The target is nitrate reductase from Methylobacteriaceae.

Target sequence: MALFGRAPKPDAAARRRVEAWLRKAGGYGPDTAMSVSEIVCTDPACPGTETVVLLFPPGEKTRAVKIAGALDALSEADVAAALGQD

Starting nanobody sequence, with each chain numbered sequentially as shown: EVQLVESGGGVVQPGGSLRLSCAASGFTLSRYAMYWYRQAAGIERELIAAIDRKGYPSYVDSVKGRFTISRDNSENTMYLQMNSLRAEDTGLYYCARDEREGGNISRPLLYLSWGQGTLVTVSS

A model of the two together, with the target as the first chain:
Amino acid sequence: MALFGRAPKPDAAARRRVEAWLRKAGGYGPDTAMSVSEIVCTDPACPGTETVVLLFPPGEKTRAVKIAGALDALSEADVAAALGQD
Amino acid sequence: EVQLVESGGGVVQPGGSLRLSCAASGFTLSRYAMYWYRQAAGIERELIAAIDRKGYPSYVDSVKGRFTISRDNSENTMYLQMNSLRAEDTGLYYCARDEREGGNISRPLLYLSWGQGTLVTVSS
């Protein structure tokens, strides 16, 4: 249920959890900056909200990780599974 | 060689509009998922919009309803129409390509190639 009129709260806790899980599962150190976004996929074959994390490993090309689900709904297993795919 | 060249940035007043272009060379743009990112001062780049190879757009909440991503395959160019611009939209706007041909929407790990960016300033 959407909470109309509720003051915006930062998703900082959810973002920090996902970043920590990505560092653990992907072996990314503290020098890898991360940028977390939610996007709604409109392809009929794509079921809705995705979390996209842009990764800036030092001295390497920028990467992005796409994880099905809203940021606050992700689990550690979701993050690990996303990194385990091709 | 793969090149992405952004253009169309400028200074506009709040409520104004701009249309950004991303001219692609060295590859066929429609064979790849393509992205727009932006970077405000002191912040890492953030995703704002994507278009998959089938042409379906996706947006983050902060721009949904105001920005439209599109492409023209005959011109090998992607566009971002930005309406109802706000001061918080100020930043350097980059287009990016998935390095892998075919842009599989279910594929979770992507490697991106970037353009040099075009500056958008929204100020009164």

All structures and effects on binding described here are computed predictions, and none has been tested by experiment.

The binder receives the replacement Y35R, and the predicted outcome is a large decline in binding. Tyr35, in CDR1, makes only glancing contact with the target's Lys66, and with arginine in its place the mutant cannot be positioned reliably on the target. A plausible reason is that a positive charge is unwelcome so near a lysine, where an uncharged aromatic ring is tolerated. The starting design remains the parent sequence, the best so far and the basis for each new mutant.

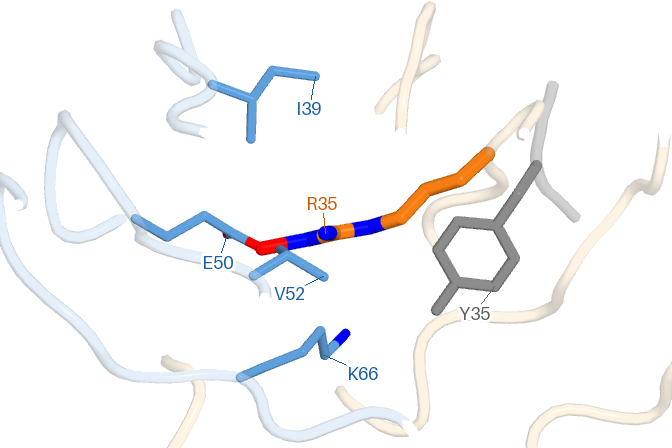
Y35R, with the old side chain in gray, the new one in orange and target residues Ile39, Glu50, Val52 and Lys66 in blue. Dashes in these pictures mark polar contacts in a single prediction; the text follows the consensus of the predictions, so the two can differ.

Modelled binding under L112D is impaired. The binder's Leu112, in CDR3, lies lightly against Leu54, Thr62 and Ala64 of the target. The mutant has no dependable bound structure, but this largely nonpolar patch probably offers a carboxylate little in return for the water it must shed.

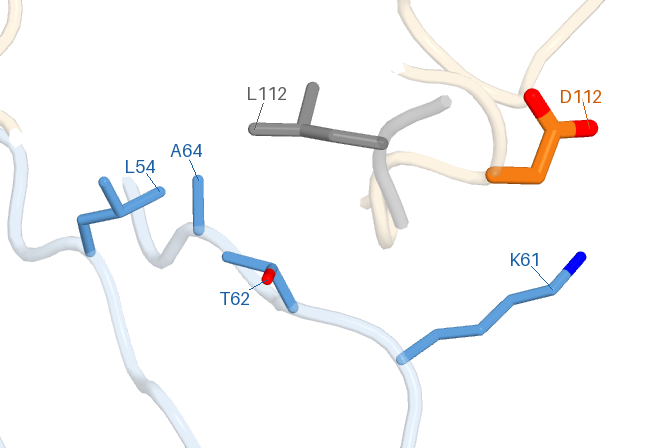
L112D, laid onto the pose of the parent sequence, with target residues Leu54, Lys61, Thr62 and Ala64.

If the binder is edited by L112N, it is expected to bind less strongly. The light contacts of leucine again give way to an uncertain binding geometry. Asparagine is neutral, so charge alone cannot account for both results at this position; the likelier common cause is the exchange of a hydrophobic side chain for a polar one. Leu112 stays.

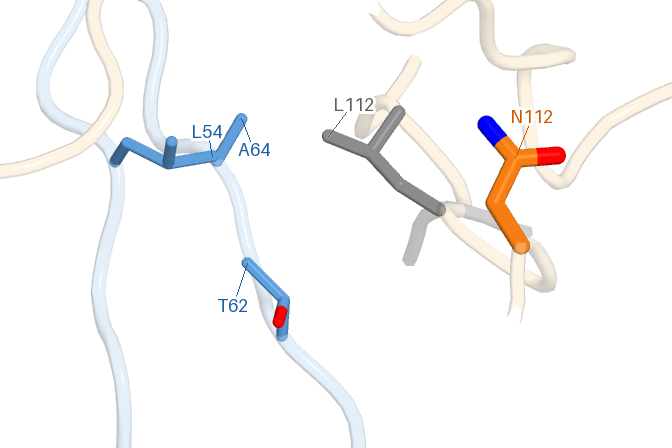
L112N, laid onto the pose of the parent sequence, with target residues Leu54, Thr62 and Ala64.

The replacement R100N is made in CDR3, with essentially no change in predicted binding. Arg100 only grazes the target's Asp86, and asparagine finds no lasting partner. Elsewhere, binder Leu109 gains contact with target Val65, while binder Arg45 loses contact with target Phe56. The marginal approach of opposite charges appears to contribute little.

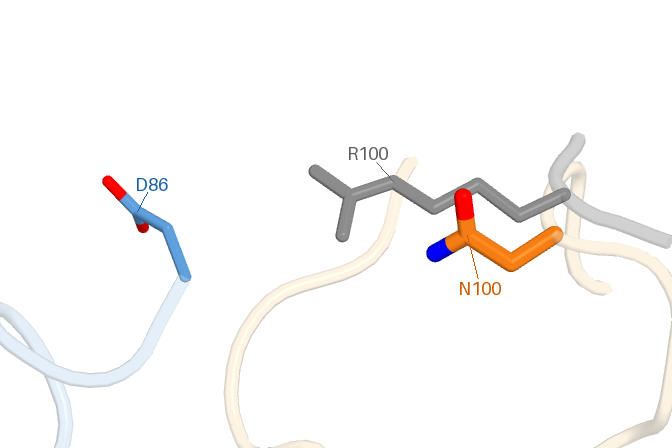
R100N, shown with the target's Asp86.

Binding under R100Y is predicted to be preserved. Tyrosine also makes no persistent contact with the target. The salt bridge from binder Glu99 to target Lys61 disappears, as does the contact of binder Trp114 with target Leu54, without an evident net cost. Neither replacement of Arg100 is carried forward.

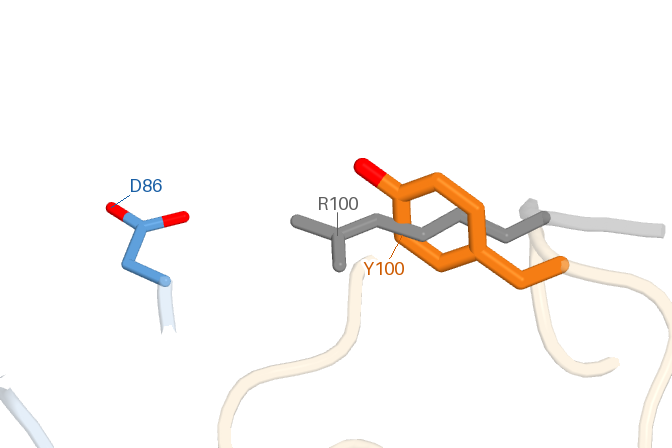
R100Y, shown with the target's Asp86.

Edited by A50W, the binder is expected to hold the target less strongly. Ala50, in CDR2, has no steady contact with the target, and the tryptophan mutant yields no trustworthy bound arrangement. A position without contacts is not necessarily a spacious one: the indole may crowd the target or disturb neighboring binder side chains.

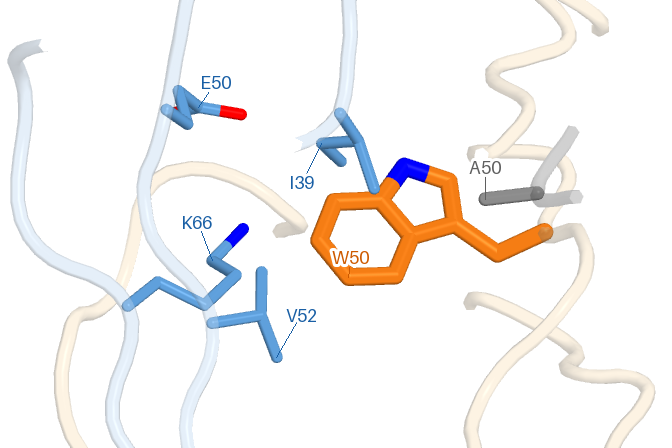
A50W, shown with target residues Ile39, Glu50, Val52 and Lys66.

The replacement P57T is made in CDR2, and the computed outcome is a decline in binding. Pro57 forms a hydrogen bond through its backbone to the target's Thr42, whereas the placement of the mutant is too uncertain to assign contacts. Threonine, polar and branched next to the main chain, may suit the local conformation poorly, although the contacts do not establish this.

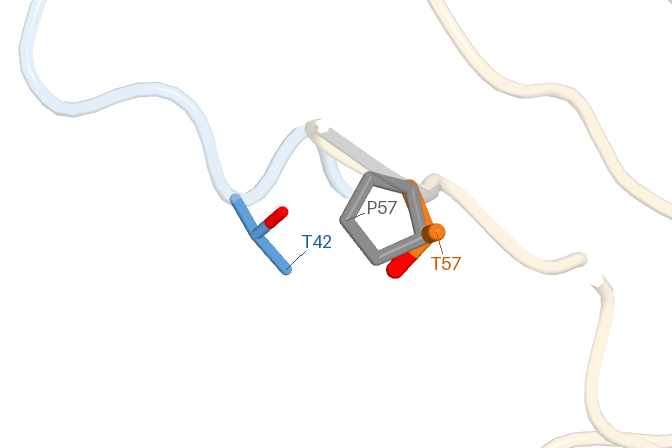
P57T, shown with the target's Thr42.

Predicted binding under Y59L is preserved. The binder's Tyr59, in CDR2, shares a main-chain hydrogen bond with target Val40, while leucine only brushes Ile39 and Val40. Neither the ring nor that bond seems essential in this setting, and the parent sequence is unchanged.

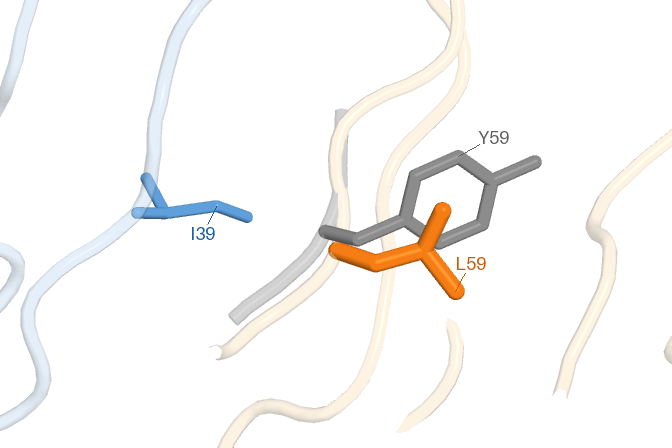
Y59L, shown with the target's Ile39.

If the binder carries R107K, it is expected to bind about as strongly. Arg107, in CDR3, forms a salt bridge with the target's Asp86; lysine keeps the charge but only skims target Lys66, Gln85 and Asp86. Ion pairs exposed to water often add little net stability, which may apply to this one at the very end of the target chain.

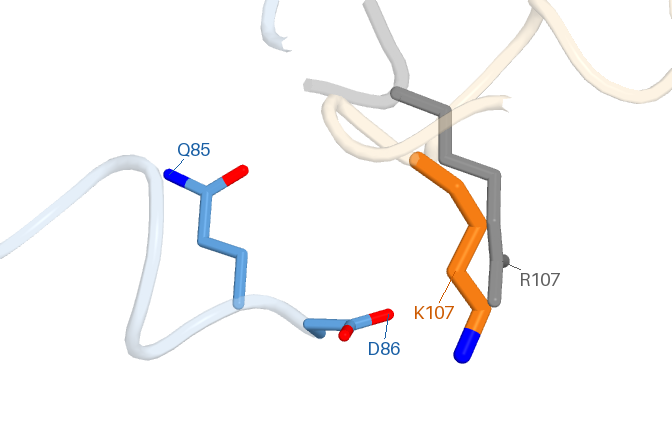
R107K, shown with target residues Gln85 and Asp86.

The replacement P108Y is introduced, and modelled binding shows no appreciable change. Pro108, in CDR3, makes a main-chain hydrogen bond with target Lys66 and rests against Ala82 and Gln85. Tyrosine has only loose contact with target Ala64, Val65, Lys66 and Ala82, but the binder's Leu112 settles onto Ala64. The gain may offset the losses, and proline is retained.

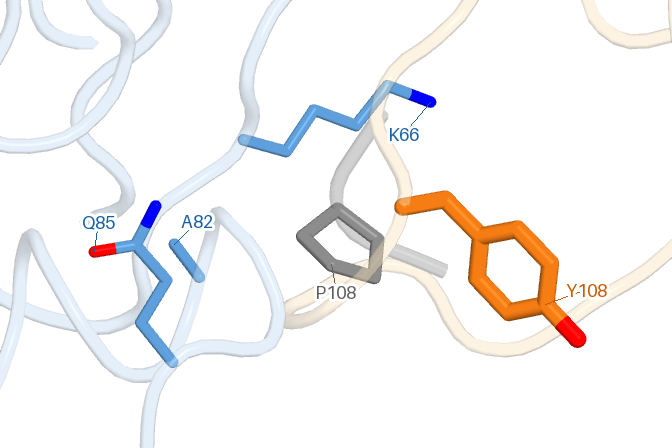
P108Y, shown with target residues Lys66, Ala82 and Gln85.

Binding under L110H is computed to be preserved. Histidine reproduces what leucine does at this CDR3 position, pairing its backbone with that of target Ala64 and lying against Ala64 and Lys66. Binder Tyr111 also gains contact with target Lys61, and binder Leu112 with target Ala64. A flat ring evidently fits, but the added contacts bring no clear advantage and the mutant is set aside.

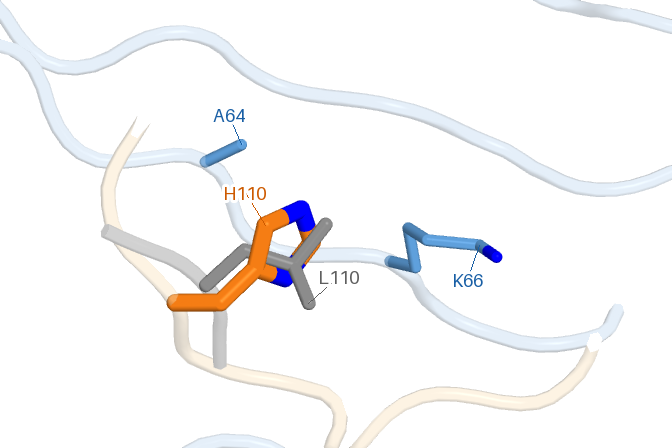
L110H, shown with target residues Ala64 and Lys66.

If the binder is edited by L110F, it is predicted to bind far more strongly. Phenylalanine keeps the main-chain hydrogen bond and the packing at target Ala64, though not leucine's close contact with Lys66. Its neighbors in the binder engage as well: Leu109 with target Leu83, Tyr111 with target Lys61 and Leu112 with target Ala64.

The Tyr111 and Leu112 contacts also appear with histidine, so they are unlikely to explain the gain alone. A ring larger and less polar than imidazole may bury more favorably against the target strand, while helping to seat Leu109 by the adjacent helix. The L110F mutant becomes the parent sequence.

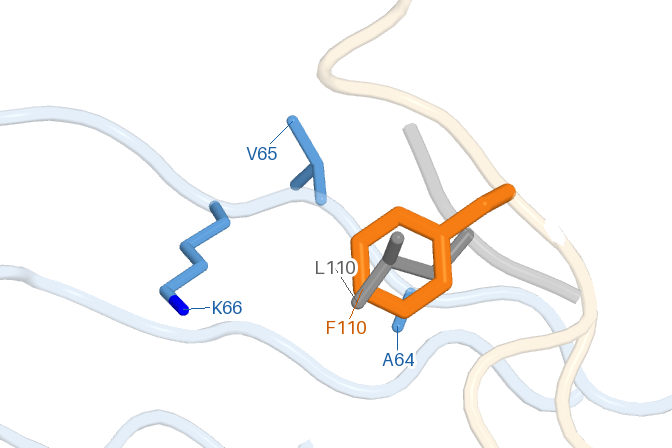
L110F, shown with target residues Ala64, Val65 and Lys66.

The replacement A50V is made in this new parent sequence, with about no change in predicted binding. The binder's Ala50 now lies just within reach of target Ile39, and valine touches it no more firmly. Together with the tryptophan result, this suggests room for a modest side chain but no reward for enlarging it. Alanine stays.

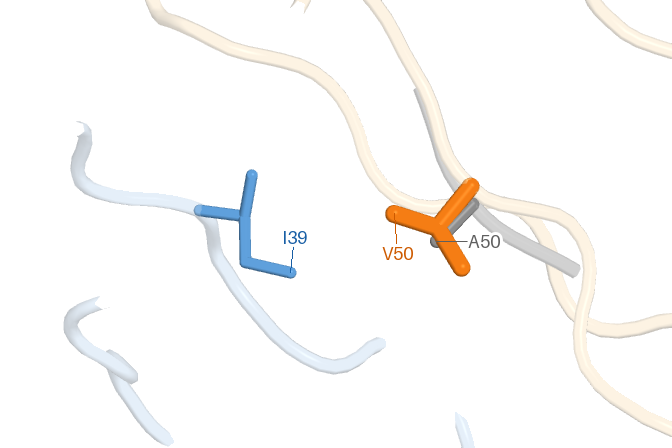
A50V, shown with the target's Ile39.

Modelled binding under S58A is preserved. Ser58, in CDR2, sits against the target's Ile39, and alanine does the same. The hydroxyl therefore seems dispensable, although removing it brings no benefit and serine is kept.

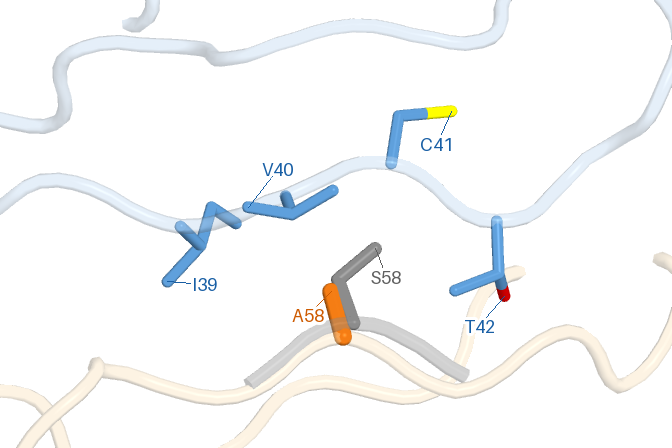
S58A, shown with target residues Ile39, Val40, Cys41 and Thr42.

With L109Y, the binder is expected to bind less strongly. Leu109, in CDR3, nestles among target Arg63, Val65 and Leu83, between a strand and a helix. Tyrosine meets the same residues, so the contacts do not explain the decline. Its rigid ring or polar hydroxyl may simply fit this site less well than an aliphatic group.

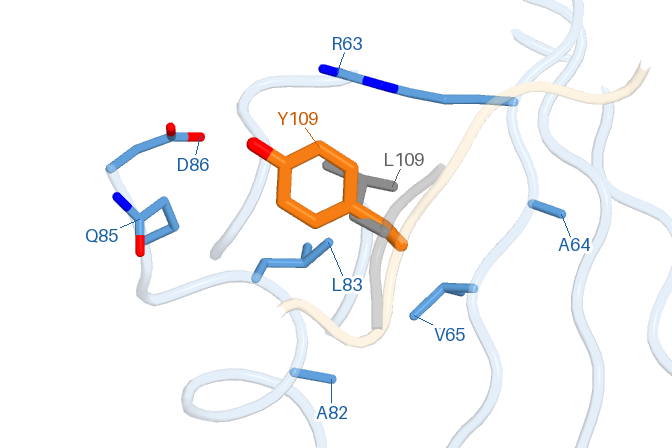
L109Y, shown with target residues Arg63, Ala64, Val65, Ala82, Leu83, Gln85 and Asp86.

The binder receives L109D, and the computed outcome is a decline in binding. Aspartate stays against the target's Arg63 and forms a salt bridge with it, but gives up leucine's contacts with Val65 and Leu83. The ion pair apparently fails to repay the lost hydrophobic packing, and Leu109 remains in the parent sequence.

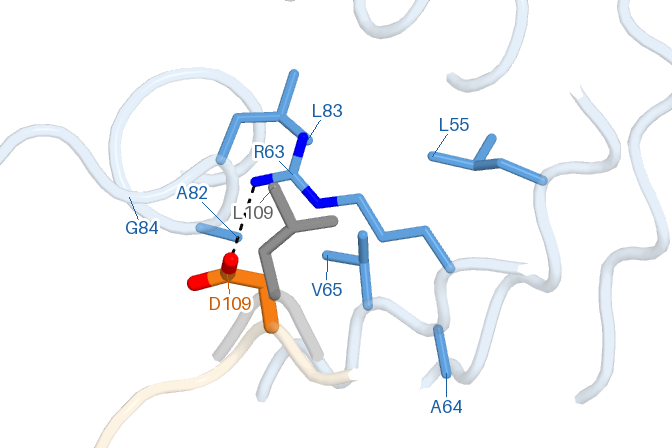
L109D, shown with target residues Leu55, Arg63, Ala64, Val65, Ala82, Leu83 and Gly84.

Predicted binding under S58D is impaired. Where serine leans only on target Ile39, aspartate also reaches Val40 and Cys41 and accepts a hydrogen bond from the backbone of Thr42. However, it brings a negative charge close to the target's Glu50. Repulsion and the cost of partly burying a carboxylate probably outweigh the extra contacts.

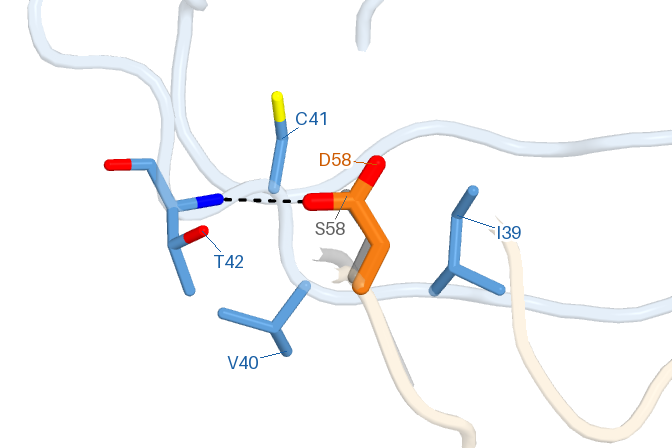
S58D, shown with target residues Ile39, Val40, Cys41 and Thr42.

If the binder is edited by Y35W, it is expected to bind more strongly. Tyrosine only grazes target Lys66, whereas tryptophan lies against Val52 on a target strand. The salt bridge between binder Glu99 and target Lys61 is lost, again without apparent harm. The broader indole probably covers nonpolar surface that tyrosine leaves unfilled, a reading consistent with the poor result for arginine here. Y35W joins L110F in the parent sequence.

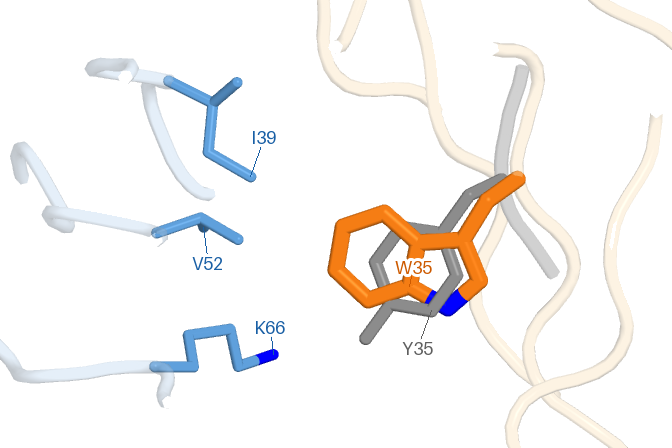
Y35W, shown with target residues Ile39, Val52 and Lys66.

The replacement P57L is made, and the predicted outcome is an improvement in binding. Leucine retains a backbone hydrogen bond to target Thr42 and adds one between the two main chains. Binder Tyr59 regains its main-chain bond with target Val40, absent in the parent sequence, and meets Thr42, while binder Trp35 reaches target Lys66. The target's Asp43 loses both its salt bridge with binder Lys54 and its unfavorable proximity to binder Asp52, and binder Tyr56 leaves target Thr42.

Unlike proline, leucine has a backbone NH to donate, which may let CDR2 pair more closely with the target. Threonine has one too, yet fares worse than proline in the starting design, so side-chain character or the intervening replacements probably matter as well. P57L is carried forward.

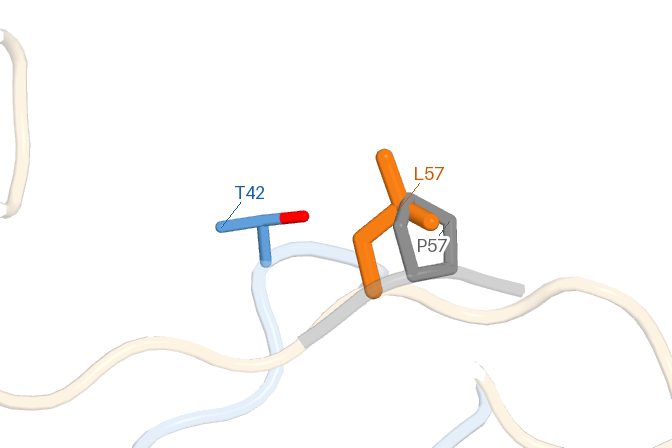
P57L, shown with the target's Thr42.

The best design overall combines Y35W, P57L and L110F. It is predicted to bind far better than the starting nanobody, and its interface is modelled with confidence.

Final sequence: EVQLVESGGGVVQPGGSLRLSCAASGFTLSRYAMWWYRQAAGIERELIAAIDRKGYLSYVDSVKGRFTISRDNSENTMYLQMNSLRAEDTGLYYCARDEREGGNISRPLFYLSWGQGTLVTVSS

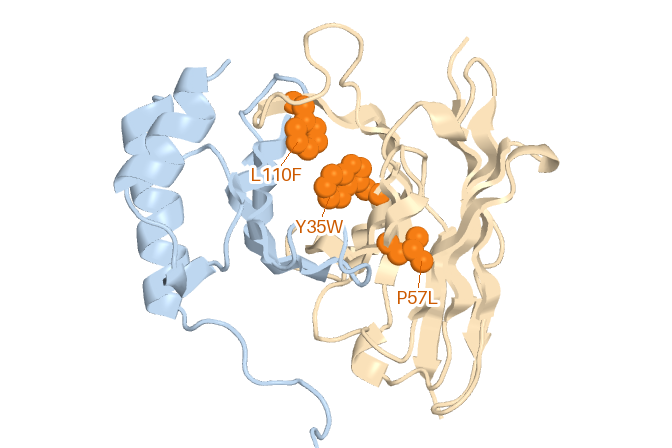
The whole final complex, with the target in pale blue, the binder in pale orange and the side chains changed by Y35W, P57L and L110F as orange spheres.

For this target, the predictions favor main-chain pairing supported by hydrophobic side chains. In CDR3, Pro108 and Phe110 hydrogen-bond to the backbone of target Lys66 and Ala64. Of the residues tried, phenylalanine is preferred at binder position 110, and leucine at 109, beside target Leu83, and at 112, beside target Ala64. In CDR2, Leu57 and Tyr59 pair with the backbone of target Thr42 and Val40. Binder position 57 does best with leucine, while 50 and 58 suit small, uncharged residues.

Across the target's strands, the predictions favor tryptophan at binder position 35, against target Val52 and Lys66. The binder's framework extends this surface, with Leu47 on target Ile39 and Val52, and Tyr37 and Trp114 on target Leu54, although no mutant tests these positions. Binder positions 59, 100, 107 and 108 tolerate the replacements tried, and the peripheral salt bridges appear to count for little.

The choices to avoid in the binder are arginine at 35, a bulky ring at 50, threonine at 57, a negative charge at 58, tyrosine or aspartate at 109, and small polar or acidic side chains at 112. In these models, a new hydrogen bond or salt bridge is a poor bargain when it sacrifices hydrophobic packing or brings like charges together.